# Fitting a nanobody to a plasmid stabilization protein

A surface that mixes oily and charged groups poses a chemical problem: a binder must cover the former without stranding the latter away from water. The site on this plasmid stabilization protein from Betaproteobacteria was such a surface, with aromatic and aliphatic side chains beside histidines and basic residues. All effects described here came from structure prediction, and real binding may differ.

Target: MRVRFLEVARQEIAEAAEYYAAISPKLGQAFKWELRQMLRRVATMPTAWPPAGEGTRKCLMSRFPYLVIYAPLPDEVLVLTVGHQHRQPGYWRDRLAALKQ

Starting nanobody: EVQLVESGGGLVRAGGSLRLSCAASLRTFDYLSITMGWFRQDPGKEREFVAAIPLLGDFTSYPDSVKGRFTISKDNARNAVYLQMNNLKPEDTAVYYCAVFVPHTGGRPFERYWGQGTQVTVSS

Computed backbone of the complex, before any changes:
């Protein structure tokens, strides 16, 4: 199944990867590697992770304090956010609402 | 506000071990998104990366020069990180600095805070 990203989610990935890479290149590489592996699993089994409300699901990264919120759509997985796992719950709802317009 | 208190430095013979500690005063929210690490510096040189760990996570990073000899660990209950240094060599002699890296939005990858440093001296 295809994975698509909101532009804001692409920016969140880039910022997180730059944050870790600026500390150490190995940290940046490990963050990107784990995210890629997680998204491959999400694309393979889009309904395997817990619901996060409004048709979305939440996938926690195991080695980094980040999570992915995504929407499984008929022909694709849409990534709404890649953010710190302890941000305010539901901060991504406006992003989802904009898509339904 | 971030405040860092380092301890555990000293004089040790080659082949010996030391354990460095760094306690951080952090706001709870900032704690969940930060990375802590250790750097070291010889006089007249730039600070060298030694180890890092995200506080809410478990990936650790080391340069080849210390990999297998140094281990970073954390104690979240104490807001502390440790550097276990084994099989020390004279070239490990340096001032070791604790660092905190706080993610920053808006064009900079992070804000960085340093401790005062603790001297490690390895005699042959």
């Amino acid at each position: 199944m295809r994975v698509r990203f909101l532009e804001v989610a692409r920016q969140e990935i880039a910022e997180a990867a730059e944050y870790y890479a600026a500390i150490s290149p190995k940290l940046g590489q490990a963050f990107k590697w784990e995210l890629r592996q997680m998204l491959r699993r999400v694309a393979t089994m889009p309904t395997a992770w817990p619901p996060a409300g409004e048709g979305t699901r939440k996938c926690l990264m195991s080695r980094f304090p980040y999570l992915v919120i995504y929407a499984p759509l008929p022909d694709e997985v849409l990534v709404l956010t890649v953010g710190h796992q302890h941000r305010q719950p539901g901060y991504w709802r406006d992003r989802l609402a904009a898509l339904k317009q | 506000e971030v405040q860092l208190v380092e301890s555990g430095g000293g004089l040790v013979r080659a082949g010996g071990s030391l354990r460095l500690s760094c306690a951080a005063s952090l706001r709870t929210f900032d704690y969940l998104s930060i990375t802590m690490g250790w750097f070291r510096q010889d006089p007249g040189k730039e600070r060298e990366f030694v180890a890092a760990i995200p506080l809410l996570g478990d990936f650790t990073s080391y340069p080849d020069s210390v990999k297998g000899r140094f281990t970073i660990s954390k104690d979240n209950a104490r807001n502390a990180v440790y550097l276990q240094m084994n099989n020390l060599k004279p070239e490990d002699t340096a001032v070791y600095y604790c660092a905190v890296f706080v993610p920053h939005t808006g064009g900079r990858p992070f804000e960085r805070y340093w401790g005062q440093g603790t001297q490690v001296t390895v005699s042959s």

Numbering is sequential along each chain, rather than by an antibody scheme. Each variant was made from the best design so far, the parent. Mutations are always in the nanobody.

## Leu56Asn, Phe59Leu and Pro103Met

After these mutations, the binder showed predicted parity in affinity with the parent, which was retained. In a shifted pose, CDR2 Asn56 traded packing against target Pro65 and Gln85 for a hydrogen bond to His86. Leu59 lost target Ala30, and CDR3 Met103 lost target His84. Gains and losses apparently balanced.

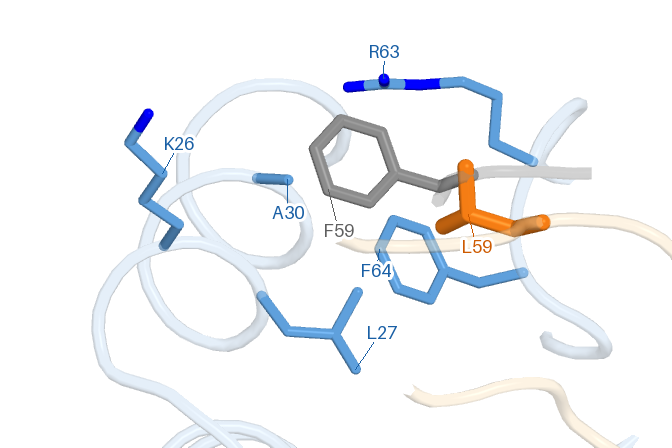
Phe59Leu near target Leu27, Arg63 and Phe64, with the old side chain gray, the new one orange and target residues blue. Throughout, dashed lines are the polar contacts of just the one model drawn; the description keeps to bonds found in a majority of the models.

## Leu32Gly, Phe59Tyr and Phe101Pro

This variant was likely to bind far less avidly than the parent. No reliable complex emerged. CDR3 Phe101 had covered target Tyr19 and Ile23 and hydrogen-bonded to Tyr19 through its backbone. Proline lacks both the aromatic ring and the amide hydrogen, making it a plausible but unproven culprit.

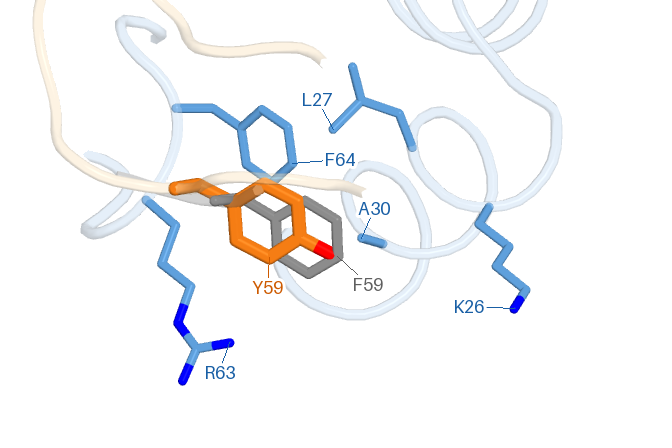
Phe59Tyr near target Leu27, Arg63 and Phe64.

## Ser33Met and Phe59Tyr

There was reason to expect stronger binding from this pair, which became the parent. Tyr59 kept phenylalanine's contacts with target Leu27, Ala30, Arg63 and Phe64. CDR1 Met33 only grazed target Tyr19 and His84, whereas serine had rested against His84. The contacts did not explain the gain.

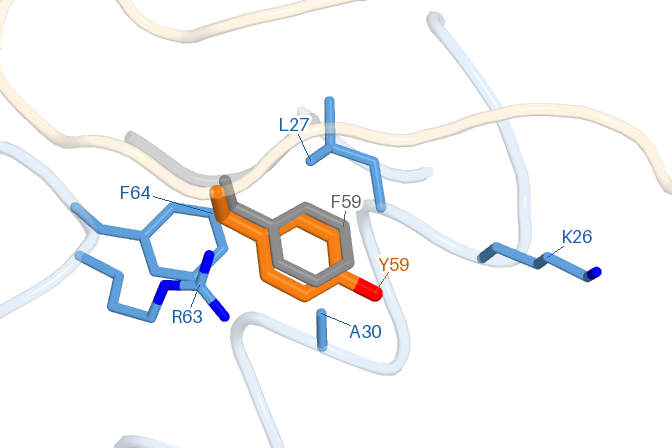
Phe59Tyr beside target Leu27, Ala30, Arg63 and Phe64.

## Leu32Gly, Leu56Asn and Gly106Ser

These mutations left predicted affinity level with the parent's, and were set aside. Gly32 gave up leucine's packing against target His86, but Asn56 hydrogen-bonded to that histidine while staying against Pro65, perhaps compensating. CDR3 position 106 went from brushing target Arg87 to making no lasting contact.

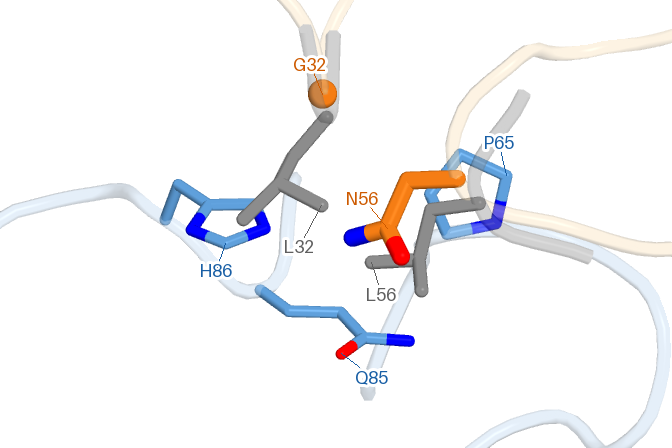
Leu56Asn and Leu32Gly near target Pro65, Gln85 and His86.

## Leu56Gln, Pro103Gln and Phe110His

This variant was likely to bind about as well as the parent, which stayed. Gln56 still lay against target Pro65, and CDR3 His110 against target Tyr19. Gln103 added hydrogen bonds to target Tyr66 and His84. Such bonds replace bonds to water, which may explain the lack of net benefit.

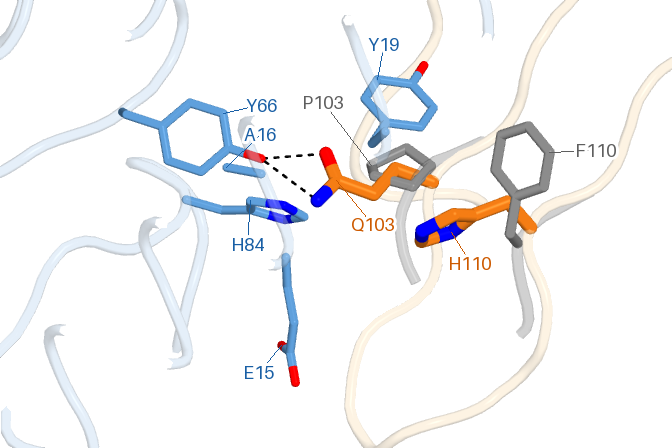
Pro103Gln and Phe110His near target Tyr19, Tyr66 and His84.

## Met33Val and Val102Leu

Binding was expected to be weaker with this pair. Val33 made more definite contacts than methionine had, touching target Pro65 and His84 and bonding through its backbone to Tyr19. CDR3 position 102 only skimmed that tyrosine, before and after. Nothing in these contacts accounted for the loss.

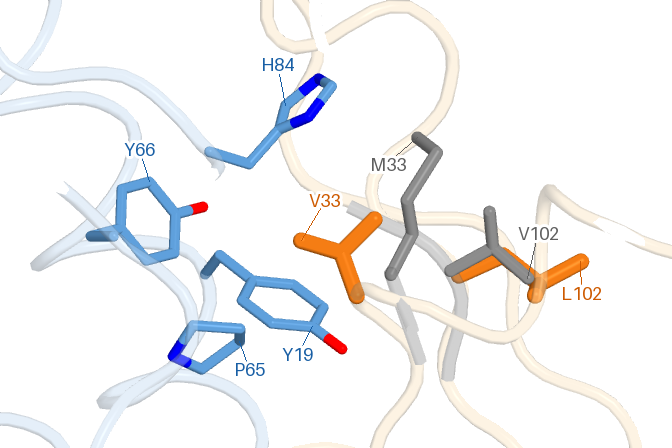
Met33Val and Val102Leu near target Tyr19, Pro65 and His84.

## Tyr59Leu, Ser61Asp and Phe110Asn

These mutations brought a predicted gain in affinity and were carried forward. Leu59 kept the hydrophobic contacts with target Leu27 and Phe64. CDR2 Asp61 preserved serine's hydrogen bond to target Ser24 and added contact with Lys26, a suitable neighbor for a carboxylate, although binder Asp64 lost its salt bridge to that lysine.

Asn110 stayed against target Tyr19, while the backbones of binder Gly106 and Gly107 gained hydrogen bonds to target Glu15. The smaller residue may have let CDR3 settle closer.

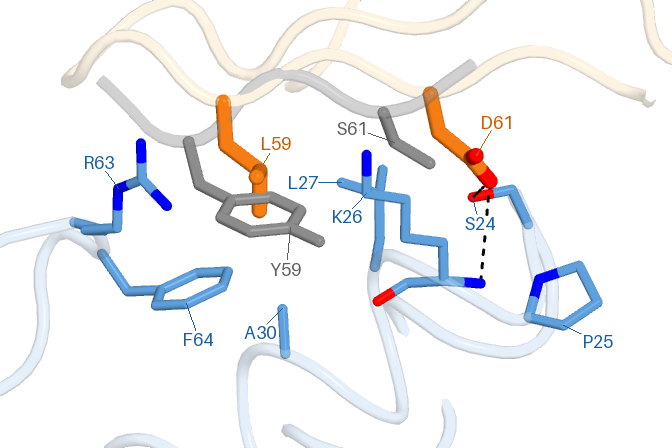
Tyr59Leu and Ser61Asp near target Ser24, Lys26, Leu27 and Phe64.

## Leu32Gly, Leu56Asn and Pro103Leu

This variant was likely to bind far less avidly than the parent, and yielded no dependable pose. The first two mutations had been tolerated together earlier, casting suspicion on Leu103, which replaced a proline resting on target Tyr19. Yet earlier variants had accommodated methionine and glutamine there, so proline itself did not seem essential.

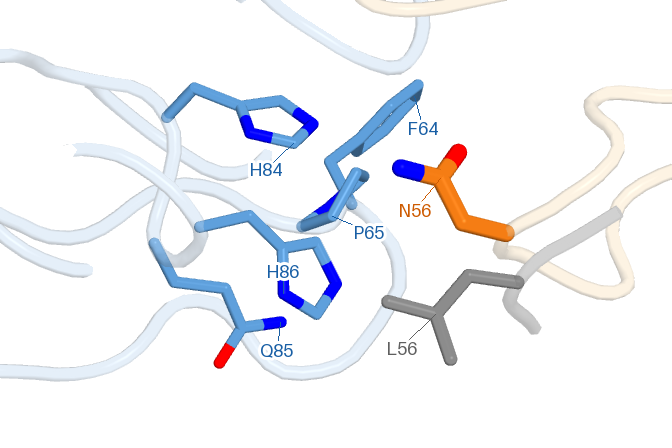
Leu56Asn near target Pro65, Gln85 and His86.

## Leu56Asn, Thr60Ile and Pro103Ser

There was reason to expect weaker binding here. The pose moved, and Asn56 left target Pro65 to graze His84. CDR2 Ile60 lost threonine's faint contact with target Lys26. Ser103 still met target Tyr19, but the CDR3 glycines released target Glu15, possibly contributing to the decline.

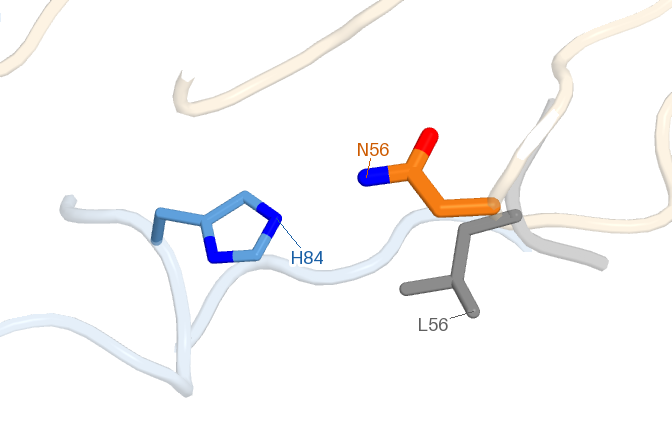
Leu56Asn near target His84, with the old binder laid onto the new pose.

## Leu32Gly, Pro54Leu and Leu56Asn

After these mutations, modelled affinity rose, and the variant became the parent. CDR2 Pro54 had touched target Leu27, whereas Leu54 reached Tyr20 and Phe64, aromatic partners well suited to leucine. Gly32 largely withdrew from target His86, Asn56 stayed against target Pro65, and the backbone of binder Tyr62 bonded to target Lys26. Since the other two mutations had not helped in earlier combinations, Leu54 was the likeliest contributor, though it was never tested alone.

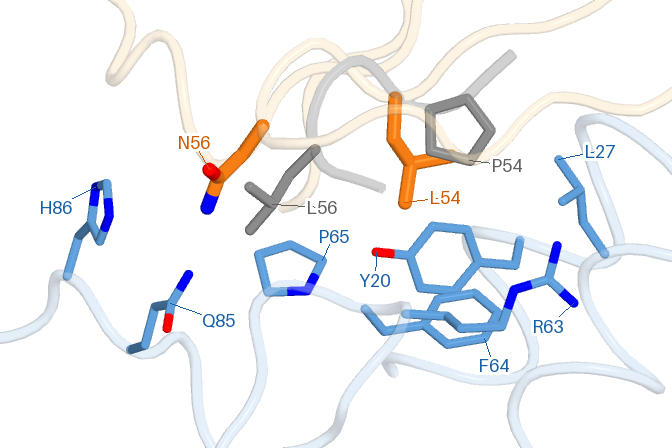
Leu56Asn and Pro54Leu near target Tyr20, Phe64 and Pro65.

## Thr35Tyr and Gly107Asp

This variant was likely to bind far less avidly than the parent. CDR1 Tyr35 reached target Tyr20 but forfeited threonine's side-chain hydrogen bond to Tyr19. Binder Leu54 and Asn56 lost their packing, suggesting crowding by the ring. Asp107 lost glycine's backbone bond to target Glu15, perhaps through repulsion between the acids.

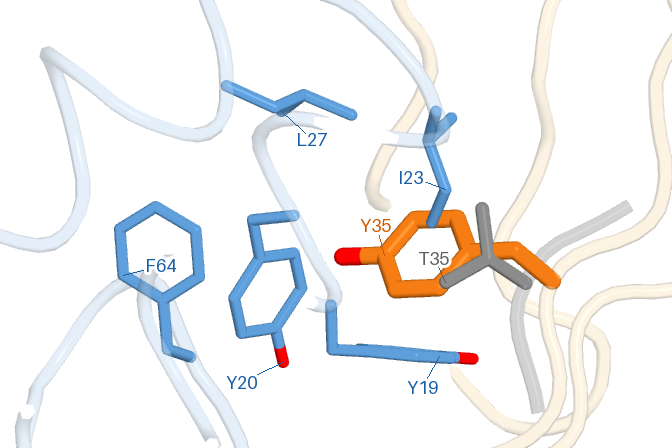
Thr35Tyr among target Tyr19, Tyr20 and Ile23.

## Asp61Ser and Asn110Phe

These reversions were expected to weaken binding. Ser61 still bonded to target Ser24 but lacked the salt bridge that aspartate had by then formed with Lys26. Phe110 added contact with target Ala22, yet the CDR3 glycines lost their bonds to target Glu15. Either loss could have mattered.

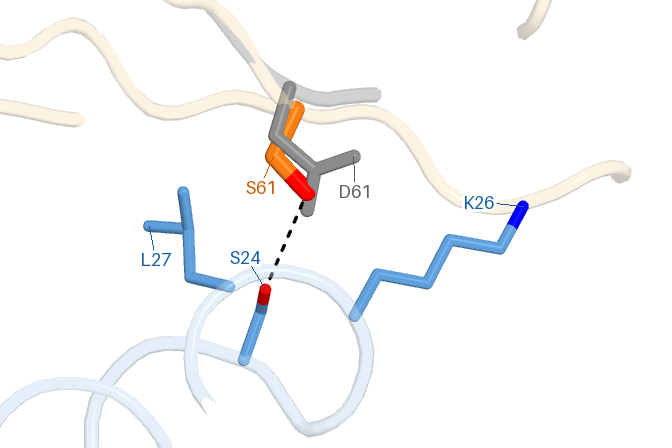
Asp61Ser beside target Ser24, Lys26 and Leu27.

## Asp30Ser, Leu54Val and Asp61Glu

This variant showed predicted parity with the parent and was not kept. CDR1 Ser30 loosened contact with target His86. Val54 kept target Phe64 and exchanged Tyr20 for Leu27 and Pro65. Glu61 touched target Lys26 but lost both the salt bridge and the bond to Ser24, so neither appeared indispensable.

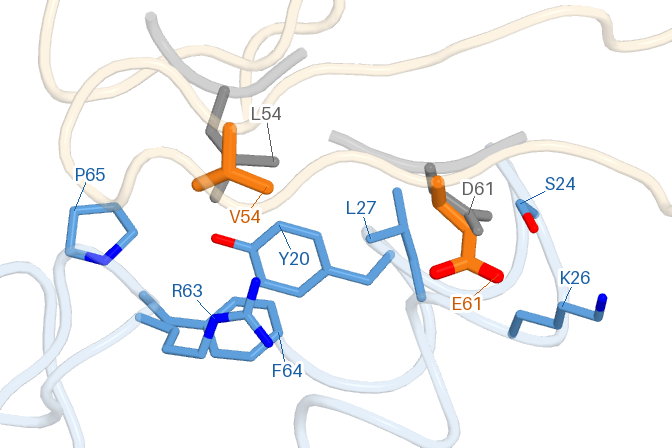
Leu54Val and Asp61Glu near target Tyr20, Lys26, Leu27 and Phe64.

## Gly106Ser and Asn110Gly

This variant was likely to bind far less avidly than the parent. Ser106 found a hydrogen bond to target Arg87, but the backbone at 106 and 107 let go of target Glu15. Gly110 had no side chain to cover target Tyr19. Ser106 had been tolerated before the Glu15 bonds arose, so its effect may depend on the loop's conformation.

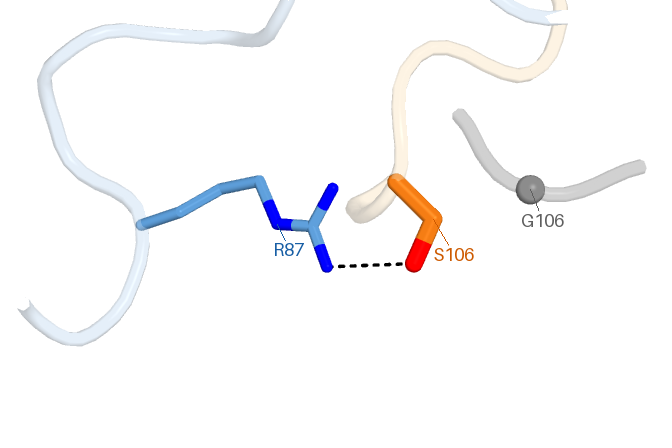
Gly106Ser near target Arg87, with the old binder laid onto the new pose.

## Thr105Tyr and Asn110His

There was reason to expect stronger binding from this pair, which was carried forward. CDR3 Thr105 had only brushed target Glu15 and His84, whereas Tyr105 lay against Arg87, a favorable pairing of aromatic ring and cation. His110 kept contact with target Tyr19 and added a hydrogen bond to the Glu15 backbone.

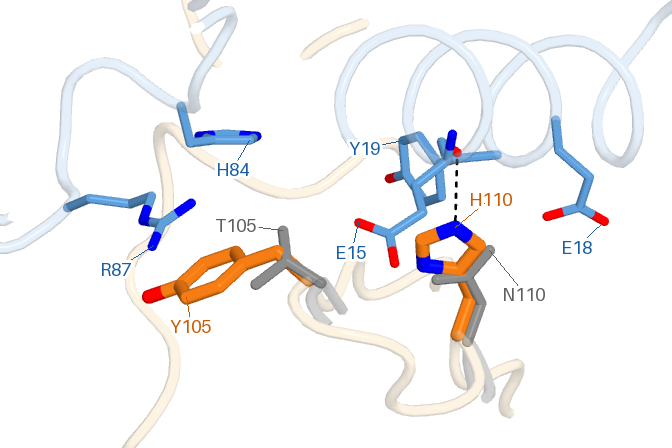
Asn110His and Thr105Tyr near target Glu15, Tyr19 and Arg87.

## Leu54Phe and Phe101Asp

These mutations caused a large predicted loss in affinity, leaving no credible pose. Asp101 would put a charge where phenylalanine had covered target Tyr19 and Ile23, and Phe54 might overfill the space beside target Tyr20 and Phe64. Their effects could not be separated.

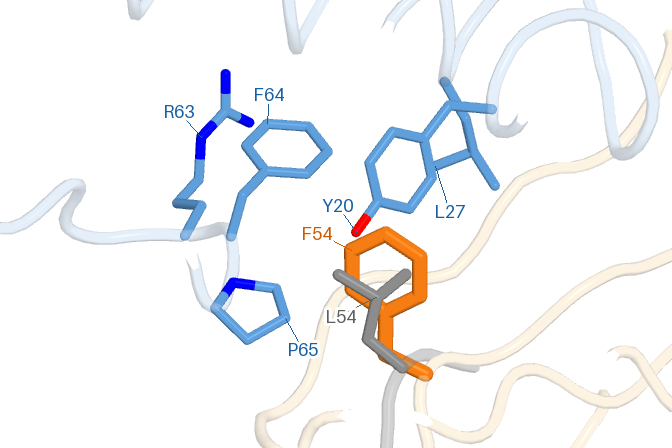
Leu54Phe near target Tyr20 and Phe64.

## What the predictions favored

The best design was the Thr105Tyr and Asn110His variant, predicted to bind far better than the starting nanobody. It also carried Leu32Gly, Ser33Met, Pro54Leu, Leu56Asn, Phe59Leu and Ser61Asp.

Final nanobody: EVQLVESGGGLVRAGGSLRLSCAASLRTFDYGMITMGWFRQDPGKEREFVAAILLNGDLTDYPDSVKGRFTISKDNARNAVYLQMNNLKPEDTAVYYCAVFVPHYGGRPHERYWGQGTQVTVSS

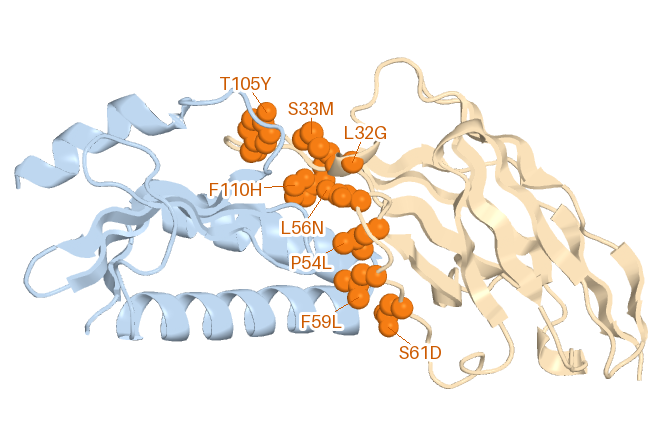
The final complex, with the target pale blue, the binder pale orange and the mutated side chains as orange spheres.

The predictions favored covering target Tyr19 and Ile23 with the aromatic Phe101 and the small, hydrogen-bonding Thr35. They favored medium aliphatic side chains at binder positions 54 and 59 against target Tyr20, Leu27 and Phe64, and Met33 beside target His84.

Around that core, they favored Asp61 near target Ser24 and Lys26, Tyr105 against target Arg87, and glycines at 106 and 107 offering their backbones to target Glu15. Binder position 110 was best served by a polar side chain that still reached target Tyr19, such as histidine.

Changes to avoid, though each was seen only in combination, included replacing Phe101, adding aromatic bulk at 35 or 54, placing an acid at 107, and putting leucine at 103 or glycine at 110.